# Fitting a nanobody to a charged and aromatic face of CbiX

This site on the bacterial cobalamin biosynthesis protein CbiX mixes acidic and basic side chains with aromatic rings and backbone polar groups. A binder has to cover the greasy patches while finding partners for the polar groups it takes away from water.

Target: MDVRRFLKGMDKNQNAAVLIVGHGSTVNPDSSAPTWIHAREIQGRKIFGDVRCAFWKEEPSLRDARFFFDDKTIRKVFVVPNFISEGYFTQAVIPRELELKGPVTTRANGQISNQWATTRL

Starting nanobody: QVQLVESGGGLVQAGGSLRLSCAASGIDIEDLDMAWYRQDPGKQRALVARINTEGNTYYDDSVKGRFTISRDNAKNTVHLQMNSLKPEDTAVYYCNAYDRSGVRYYWGQGTQVTVSS

Folding the sequences together gives this model.
């Protein structure tokens, strides 16, 4: 993932959040470090109100990620897969675990409602 | 050094109650999203309850109406009131904090909750 390319032309929007999704590893805890580095780079630009990571094989888990954004000011969540290619994980696993139902999914969690969309390189 | 220390776990009969506490040091929880996770043997930790900096809460469906998360920013503590406990609530419970500005999670060492039938 190229953070500079992802951020090109984006205006500050504190009502938007980013969820970067990586694979992770149960045997090498350093496998998630590049994803956290990207997240901290994005947060340092102060474009978004919230920047988080989720992983298939590590914590915080992709299984819980649909519940991460409970701030009323977050109206949109960009889901950014941290993979080189679109494969089974990006096309099937991420949409399944995040309950995505097309290019834009509206999600309610208690009194909070926001839109989720996958963004590609 | 940031440290989260859980307490209040133990053995309780089904239908009983426990109150878990998480004391934070080295950081003010006022600026943190706080949570409780549980871990079953051989599984990843799973979210049980969360409370953000504004007091908004989330609960897993399995604990709604039975568990209550709360924060006391003045005492730098977070609690999980666990009522109507069931044997399936048996797990190690972890306190968790998320720092949005630092993009970093912190974890406690966990406290055992055991619910006997």
């Amino acid at each position: 993932m190229d953070v500079r390319r992802f951020l090109k032309g984006m205006d500050k929007n504190q009502n938007a959040a980013v969820l970067i999704v990586g694979h992770g590893s149960t045997v090498n805890p350093d496998s998630s470090a590049p994803t956290w580095i990207h997240a901290r780079e994005i947060q340092g630009r102060k474009i978004f109100g919230d920047v988080r990571c989720a992983f298939w094989k590590e914590e915080p888990s992709l299984r819980d990620a649909r519940f991460f954004f409970d701030d009323k000011t977050i109206r949109k969540v960009f889901v950014v897969p941290n993979f080189i290619s679109e494969g089974y994980f990006t096309q099937a696993v991420i949409p399944r675990e995040l309950e995505l139902k097309g290019p834009v999914t509206t999600r309610a969690n208690g009194q909070i409602s926001n839109q989720w969309a996958t963004t590609r390189l | 050094q940031v440290q989260l220390v859980e307490s209040g776990g133990g053995l309780v009969q089904a239908g009983g109650s426990l109150r878990l506490s998480c004391a934070a040091s080295g950081i003010d929880i006022e600026d943190l999203d706080m949570a409780w996770y549980r871990q079953d043997p051989g599984k990843q930790r799973a979210l049980v309850a969360r409370i953000n900096t504004e007091g908004n809460t989330y609960y897993d469906d399995s604990v709604k109406g039975r568990f209550t998360i709360s924060r006391d920013n003045a005492k730098n503590t977070v609690h999980l009131q666990m009522n109507s406990l069931k044997p399936e609530d048996t797990a190690v419970y972890y306190c968790n904090a998320y720092d949005r500005s630092g993009v970093r999670y912190y974890w406690g060492q966990g406290t055992q909750v055991t619910v006997s039938s």

Numbering is sequential along each chain rather than by an antibody scheme. All structures and binding changes here come from a prediction model's assessment of each variant, not from measurement. Each variant is built on, and compared with, the best design so far.

## 1. Y98I/Y105H

In the binder's CDR3, Y98 hydrogen-bonds to the backbone of target V51 and lies against R52, while Y105 rests on target W36 and P60. Where Y98I/Y105H is made, predicted affinity falls sharply. The model cannot place the binder reliably, and this pair alone cannot show which substitution is responsible.

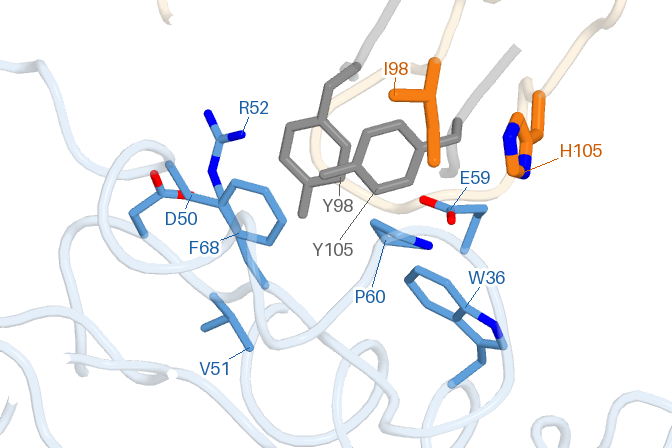
Y98I/Y105H near target W36, V51, R52 and P60, with old side chains in gray, new ones in orange and target residues in blue. Dashes in these pictures mark polar contacts in a single prediction; the discussion ignores those that don't recur across predictions.

## 2. V103D

Binder V103, also in CDR3, nestles among target W36, A39, R40 and Q43, and its backbone hydrogen-bonds to R40. Introduced into the binder, V103D gives a badly compromised predicted affinity. No dependable pose emerges. Despite the nearby arginine, putting a carboxylate against tryptophan and alanine probably costs too much in lost hydration.

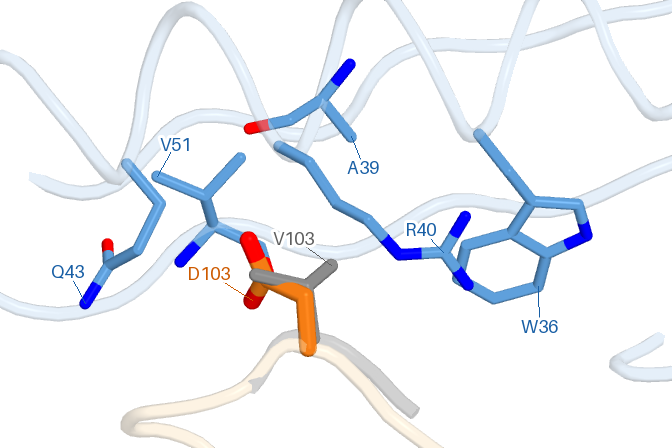
V103D, laid onto the earlier design's pose, near target W36, A39, R40 and Q43.

## 3. V103Y

The same valine, in its helical niche by target W36 and A39, becomes aromatic. With V103Y, binding drops steeply, per the model, and the docking is uncertain. Taken with the aspartate, this suggests the niche prefers a side chain that is both nonpolar and compact.

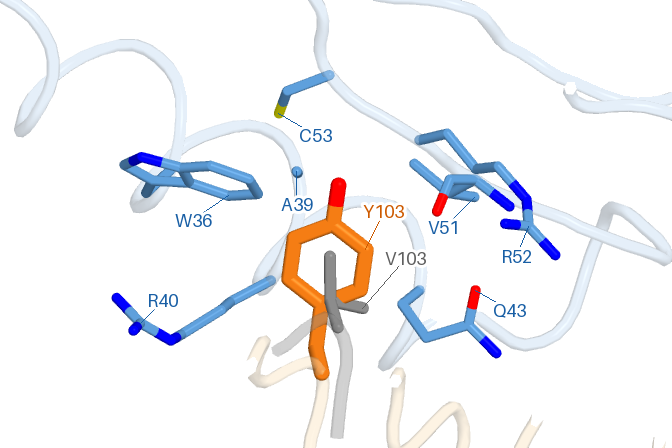
V103Y near target W36, A39, R40 and Q43.

## 4. D33N/N56V

Binder D33 in CDR1 forms a salt bridge with target R52, though it also sits near the like-charged D50. N56 in CDR2 hydrogen-bonds to the backbone of target D70. Bearing D33N/N56V, the binder is predicted to bind far less strongly. There is no trustworthy pose to inspect, but either substitution could remove a useful polar interaction.

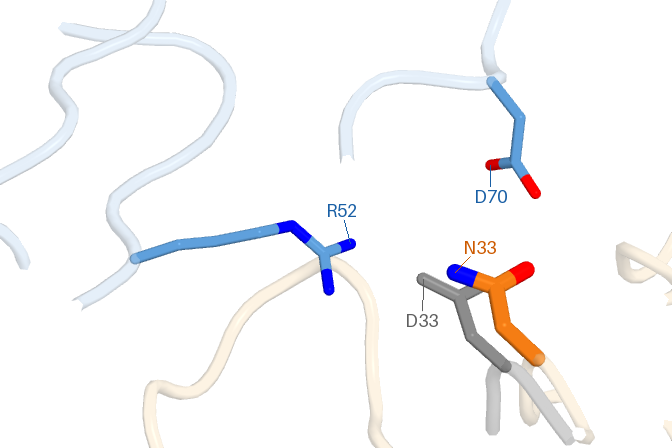
The D33N substitution of this pair, near target R52 and D70.

## 5. Y98I

This variant changes only the binder tyrosine that contacts target V51 and R52. Where Y98I is made, predicted affinity plunges and the binder's placement becomes unreliable. Isoleucine has neither a hydroxyl for the backbone nor a flat ring for the arginine. It is enough to account for variant 1, leaving the effect of Y105H unknown.

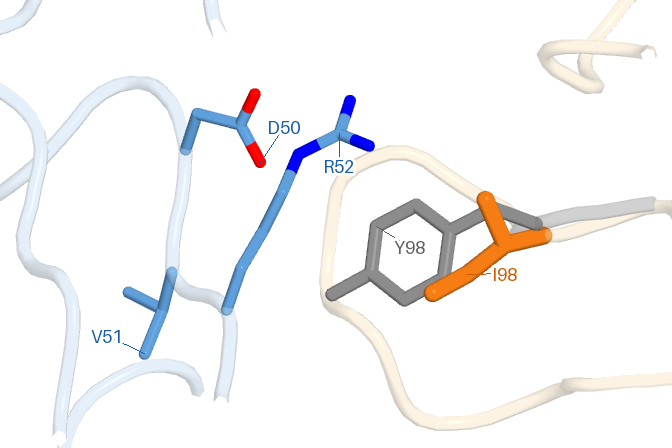
Y98I, laid onto the earlier design's pose, near target D50, V51 and R52.

## 6. S101T

Binder S101 in CDR3 only grazes target Q43. Introduced into the binder, S101T leaves predicted affinity essentially conserved. Threonine's contact is just as faint, so the extra methyl seems to have little to engage. Binder L47 loses its backbone hydrogen bond to target D64 without apparent cost. The substitution is not kept.

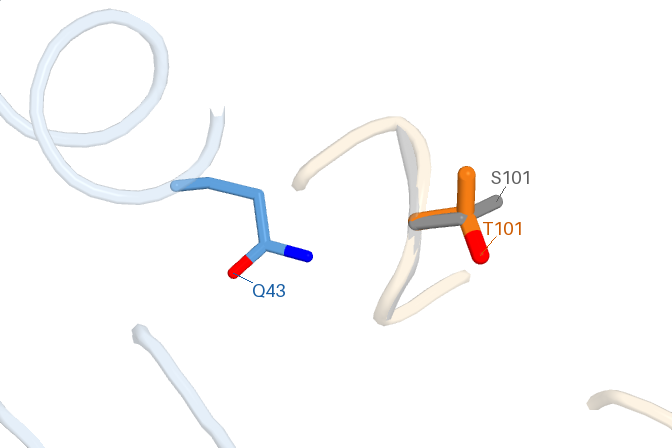
S101T beside target Q43.

## 7. D33N

Here the binder aspartate paired with target R52 is changed alone. With D33N, binding drops heavily, per the model, which finds no convincing arrangement. Asparagine keeps the shape but not the charge, so the salt bridge likely outweighs any repulsion from target D50. This could explain variant 4 without implicating N56V.

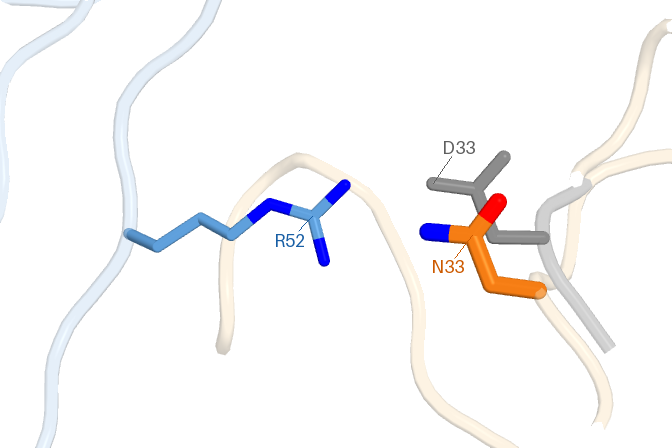
D33N beside target R52.

## 8. R50M

Binder R50 in CDR2 hydrogen-bonds to the backbone of target F67, leans on F68 and forms a salt bridge with D70. Bearing R50M, the binder is expected to bind with about the same strength. Methionine contacts both phenylalanines and binder L47 reaches F67, while binder N52 loses a hydrogen bond to D70. Nonpolar contact plausibly offsets the polar losses. Arginine stays for now.

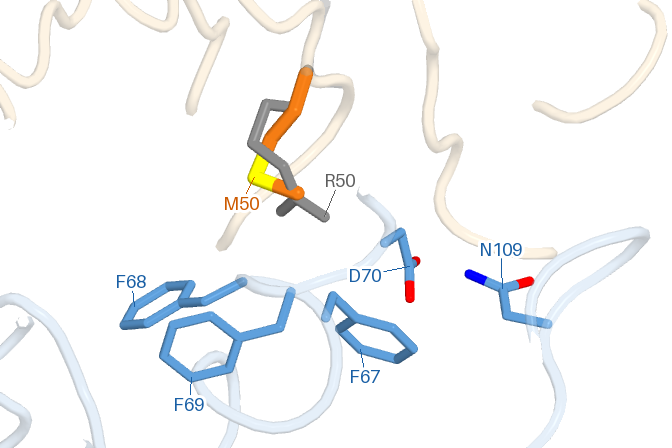
R50M near target F67, F68 and D70.

## 9. Y98H

Binder Y98, the partner of target V51 and R52, now gets a smaller polar ring. Where Y98H is made, computed affinity falls a long way, with no well-defined complex. Histidine can hydrogen-bond but is shorter, so both replacements suggest that tyrosine's combination of ring, hydroxyl and reach matters.

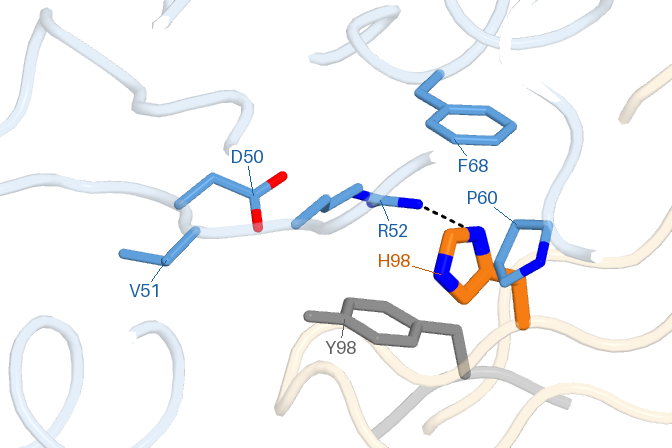
Y98H near target D50, V51 and R52.

## 10. R50K

The binder arginine spanning target F67, F68 and D70 is swapped for the other long basic residue. Introduced into the binder, R50K improves predicted affinity. Lysine keeps the D70 salt bridge, hydrogen-bonds to the backbones of F67 and F68, and lies against F67 and D70, although L47 loses its bond to target D64.

Methionine shows that charge is dispensable here, but a compact ammonium group may fit these backbone oxygens better than guanidinium does. This becomes the best design so far.

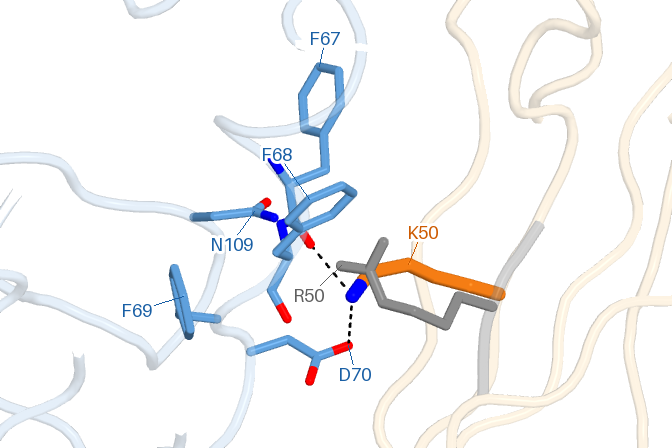
R50K near target F67, F68 and D70.

## 11. Y58Q

Binder Y58 in CDR2 rests against target F67. With Y58Q added to the lysine design, binding rises, per the model. Glutamine contacts both F67 and D70, and the L47 bond to target D64 returns, though binder K50 now lies near the like-charged target R52. A flexible amide may suit this boundary between aromatic and acidic surface better than a rigid ring. R50K/Y58Q is carried forward.

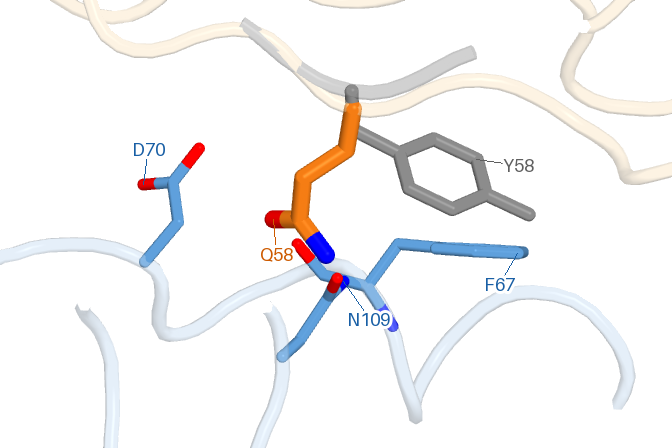
Y58Q near target F67, D70 and N109.

## 12. Y105F

Binder Y105 covers target W36 and P60. Bearing Y105F, the binder is predicted to bind with essentially unchanged strength. Phenylalanine covers the same residues, suggesting that the contact is mainly nonpolar and the hydroxyl adds little. The substitution is not kept.

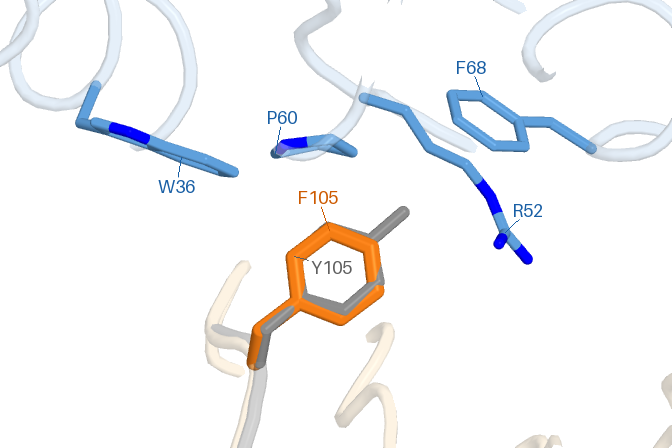
Y105F near target W36 and P60.

## 13. G102P/Y105F

Binder G102 in CDR3 makes a backbone hydrogen bond to target R40, and Y105 sits on W36 and P60. Where G102P/Y105F is made, predicted affinity declines. F105 holds its place, but proline makes no consistent target contact. Binder V103 also loses side-chain contact with R40, R100 its salt bridge to target D71, and K50 its bond to F68.

Since Y105F alone is neutral, proline is the likely cause, perhaps because its rigid backbone reshapes the loop.

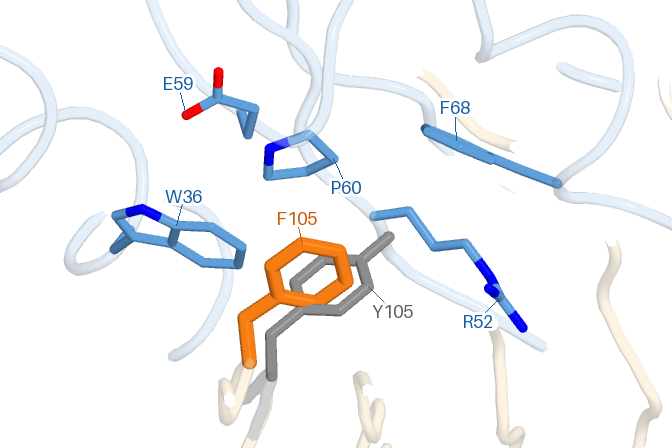
The Y105F substitution of this pair, near target W36 and P60.

## 14. N52H/R100K

Binder N52 in CDR2 hydrogen-bonds to the side chain and backbone of target D70. R100 in CDR3 forms salt bridges with target D50 and D71, plus a backbone bond to Q43. Introduced together, N52H/R100K severely compromises predicted affinity.

Histidine touches D70 and D71 without those hydrogen bonds, and lysine keeps the D71 salt bridge but not the one to D50. Either loss could matter, and a regained bond from binder N56 to D70 apparently cannot compensate.

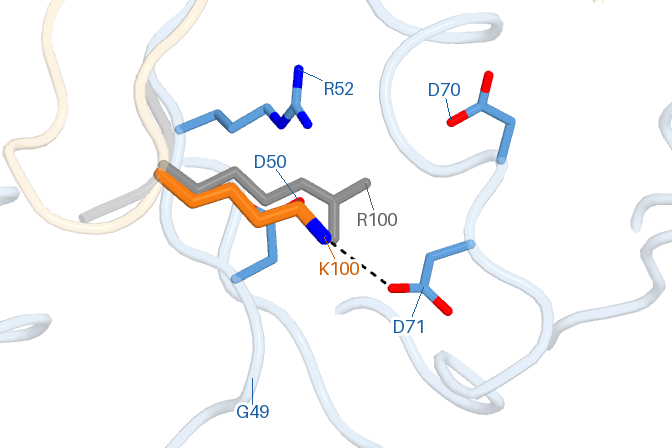
The R100K substitution of this pair, near target D50, R52 and D71.

## 15. G102Y/V103Y

Binder G102 and V103 both bond to target R40 through their backbones, with the valine tucked against W36, R40 and Q43. With G102Y/V103Y, binding drops sharply, per the model. Y102 merely brushes R40. Y103 contacts W36, A39 and R40 and bonds to the backbone of target V51, while binder Y98 loses its own bond there.

Framework residues Q44 and R45 also lose contacts with target E58 and E59, respectively. The larger residue at 103 may displace Y98, consistent with variant 3, but G102Y's share is unresolved.

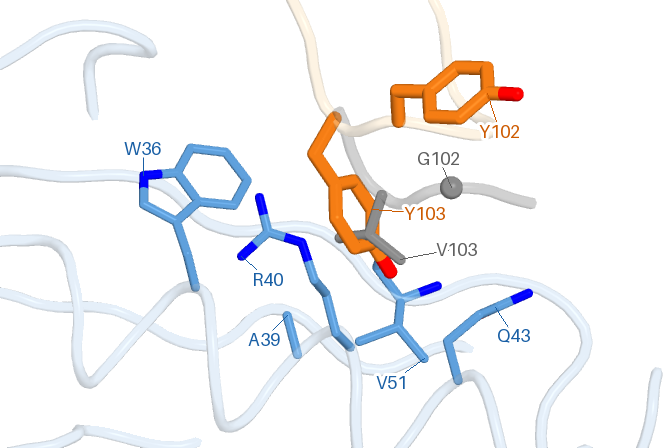
G102Y/V103Y near target W36, A39, R40 and V51.

## 16. Y59W

Binder Y59 in CDR2 makes only marginal contact with target F67. Bearing Y59W, the binder is expected to bind about as strongly as before. Tryptophan is equally peripheral, so its larger ring probably buries little extra surface. It is not kept.

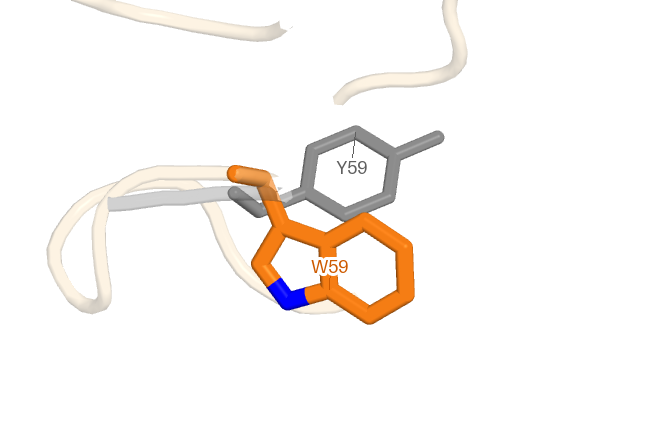
Y59W, with no target residue close enough to be drawn.

## 17. G102N/Y105L

Binder G102 offers its backbone to target R40, and Y105 lies over W36 and P60. Where G102N/Y105L is made, predicted affinity climbs. Asparagine only skims R40, so the backbone bond at 102 appears expendable. Leucine retains the W36 and P60 contacts, and binder Y98 now reaches W36 too.

The smaller leucine may let Y98 settle closer, but neither substitution is tested alone, so the gain belongs to the pair. Both are kept.

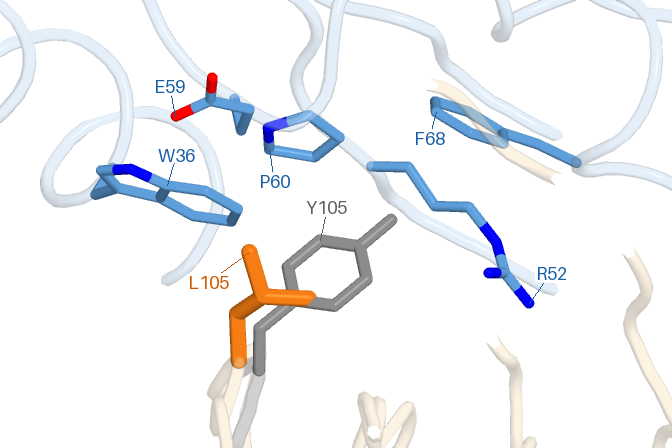
The Y105L substitution of this pair, near target W36 and P60.

## What this target wants from a binder

The best design overall is R50K/Y58Q/G102N/Y105L, with a confidently modelled interface and much stronger predicted binding than the start.

Final nanobody: QVQLVESGGGLVQAGGSLRLSCAASGIDIEDLDMAWYRQDPGKQRALVAKINTEGNTQYDDSVKGRFTISRDNAKNTVHLQMNSLKPEDTAVYYCNAYDRSNVRLYWGQGTQVTVSS

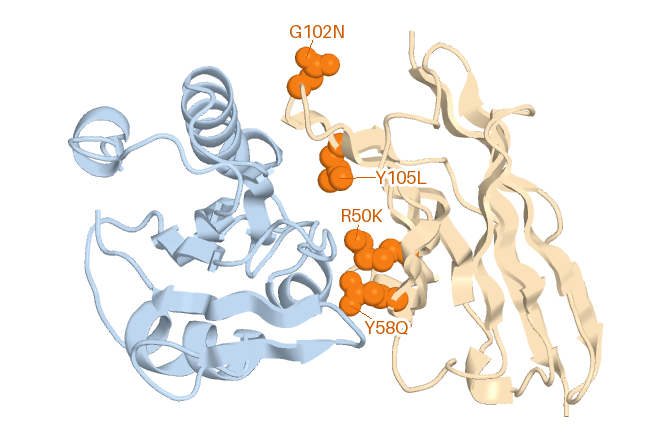
The final complex, with the target in pale blue, the binder in pale orange and side chains that differ from the start as orange spheres.

In CDR3, the predictions favor tyrosine at binder position 98 for target V51 and R52, and compact, nonpolar valine at 103 for the niche by W36. Position 105 needs only a nonpolar surface for W36 and P60 among the options that fare well, with leucine best when paired with N102.

Around the charged patch, they favor binder D33 opposite target R52, K50 at F67 and D70, and Q58, which in the final model hydrogen-bonds to target N109 and the F67 backbone. Binder N52 and R100 are worth retaining for the target's aspartates, though they are only changed together. Framework residues Q44, R45, L47 and W107 contact the target between W56 and F67, but remain untested.

The predictions argue against neutralizing D33, shortening Y98, putting charge or bulk at 103, and probably proline at 102. Modest enlargements at the peripheral binder positions 59 and 101 bring no predicted benefit.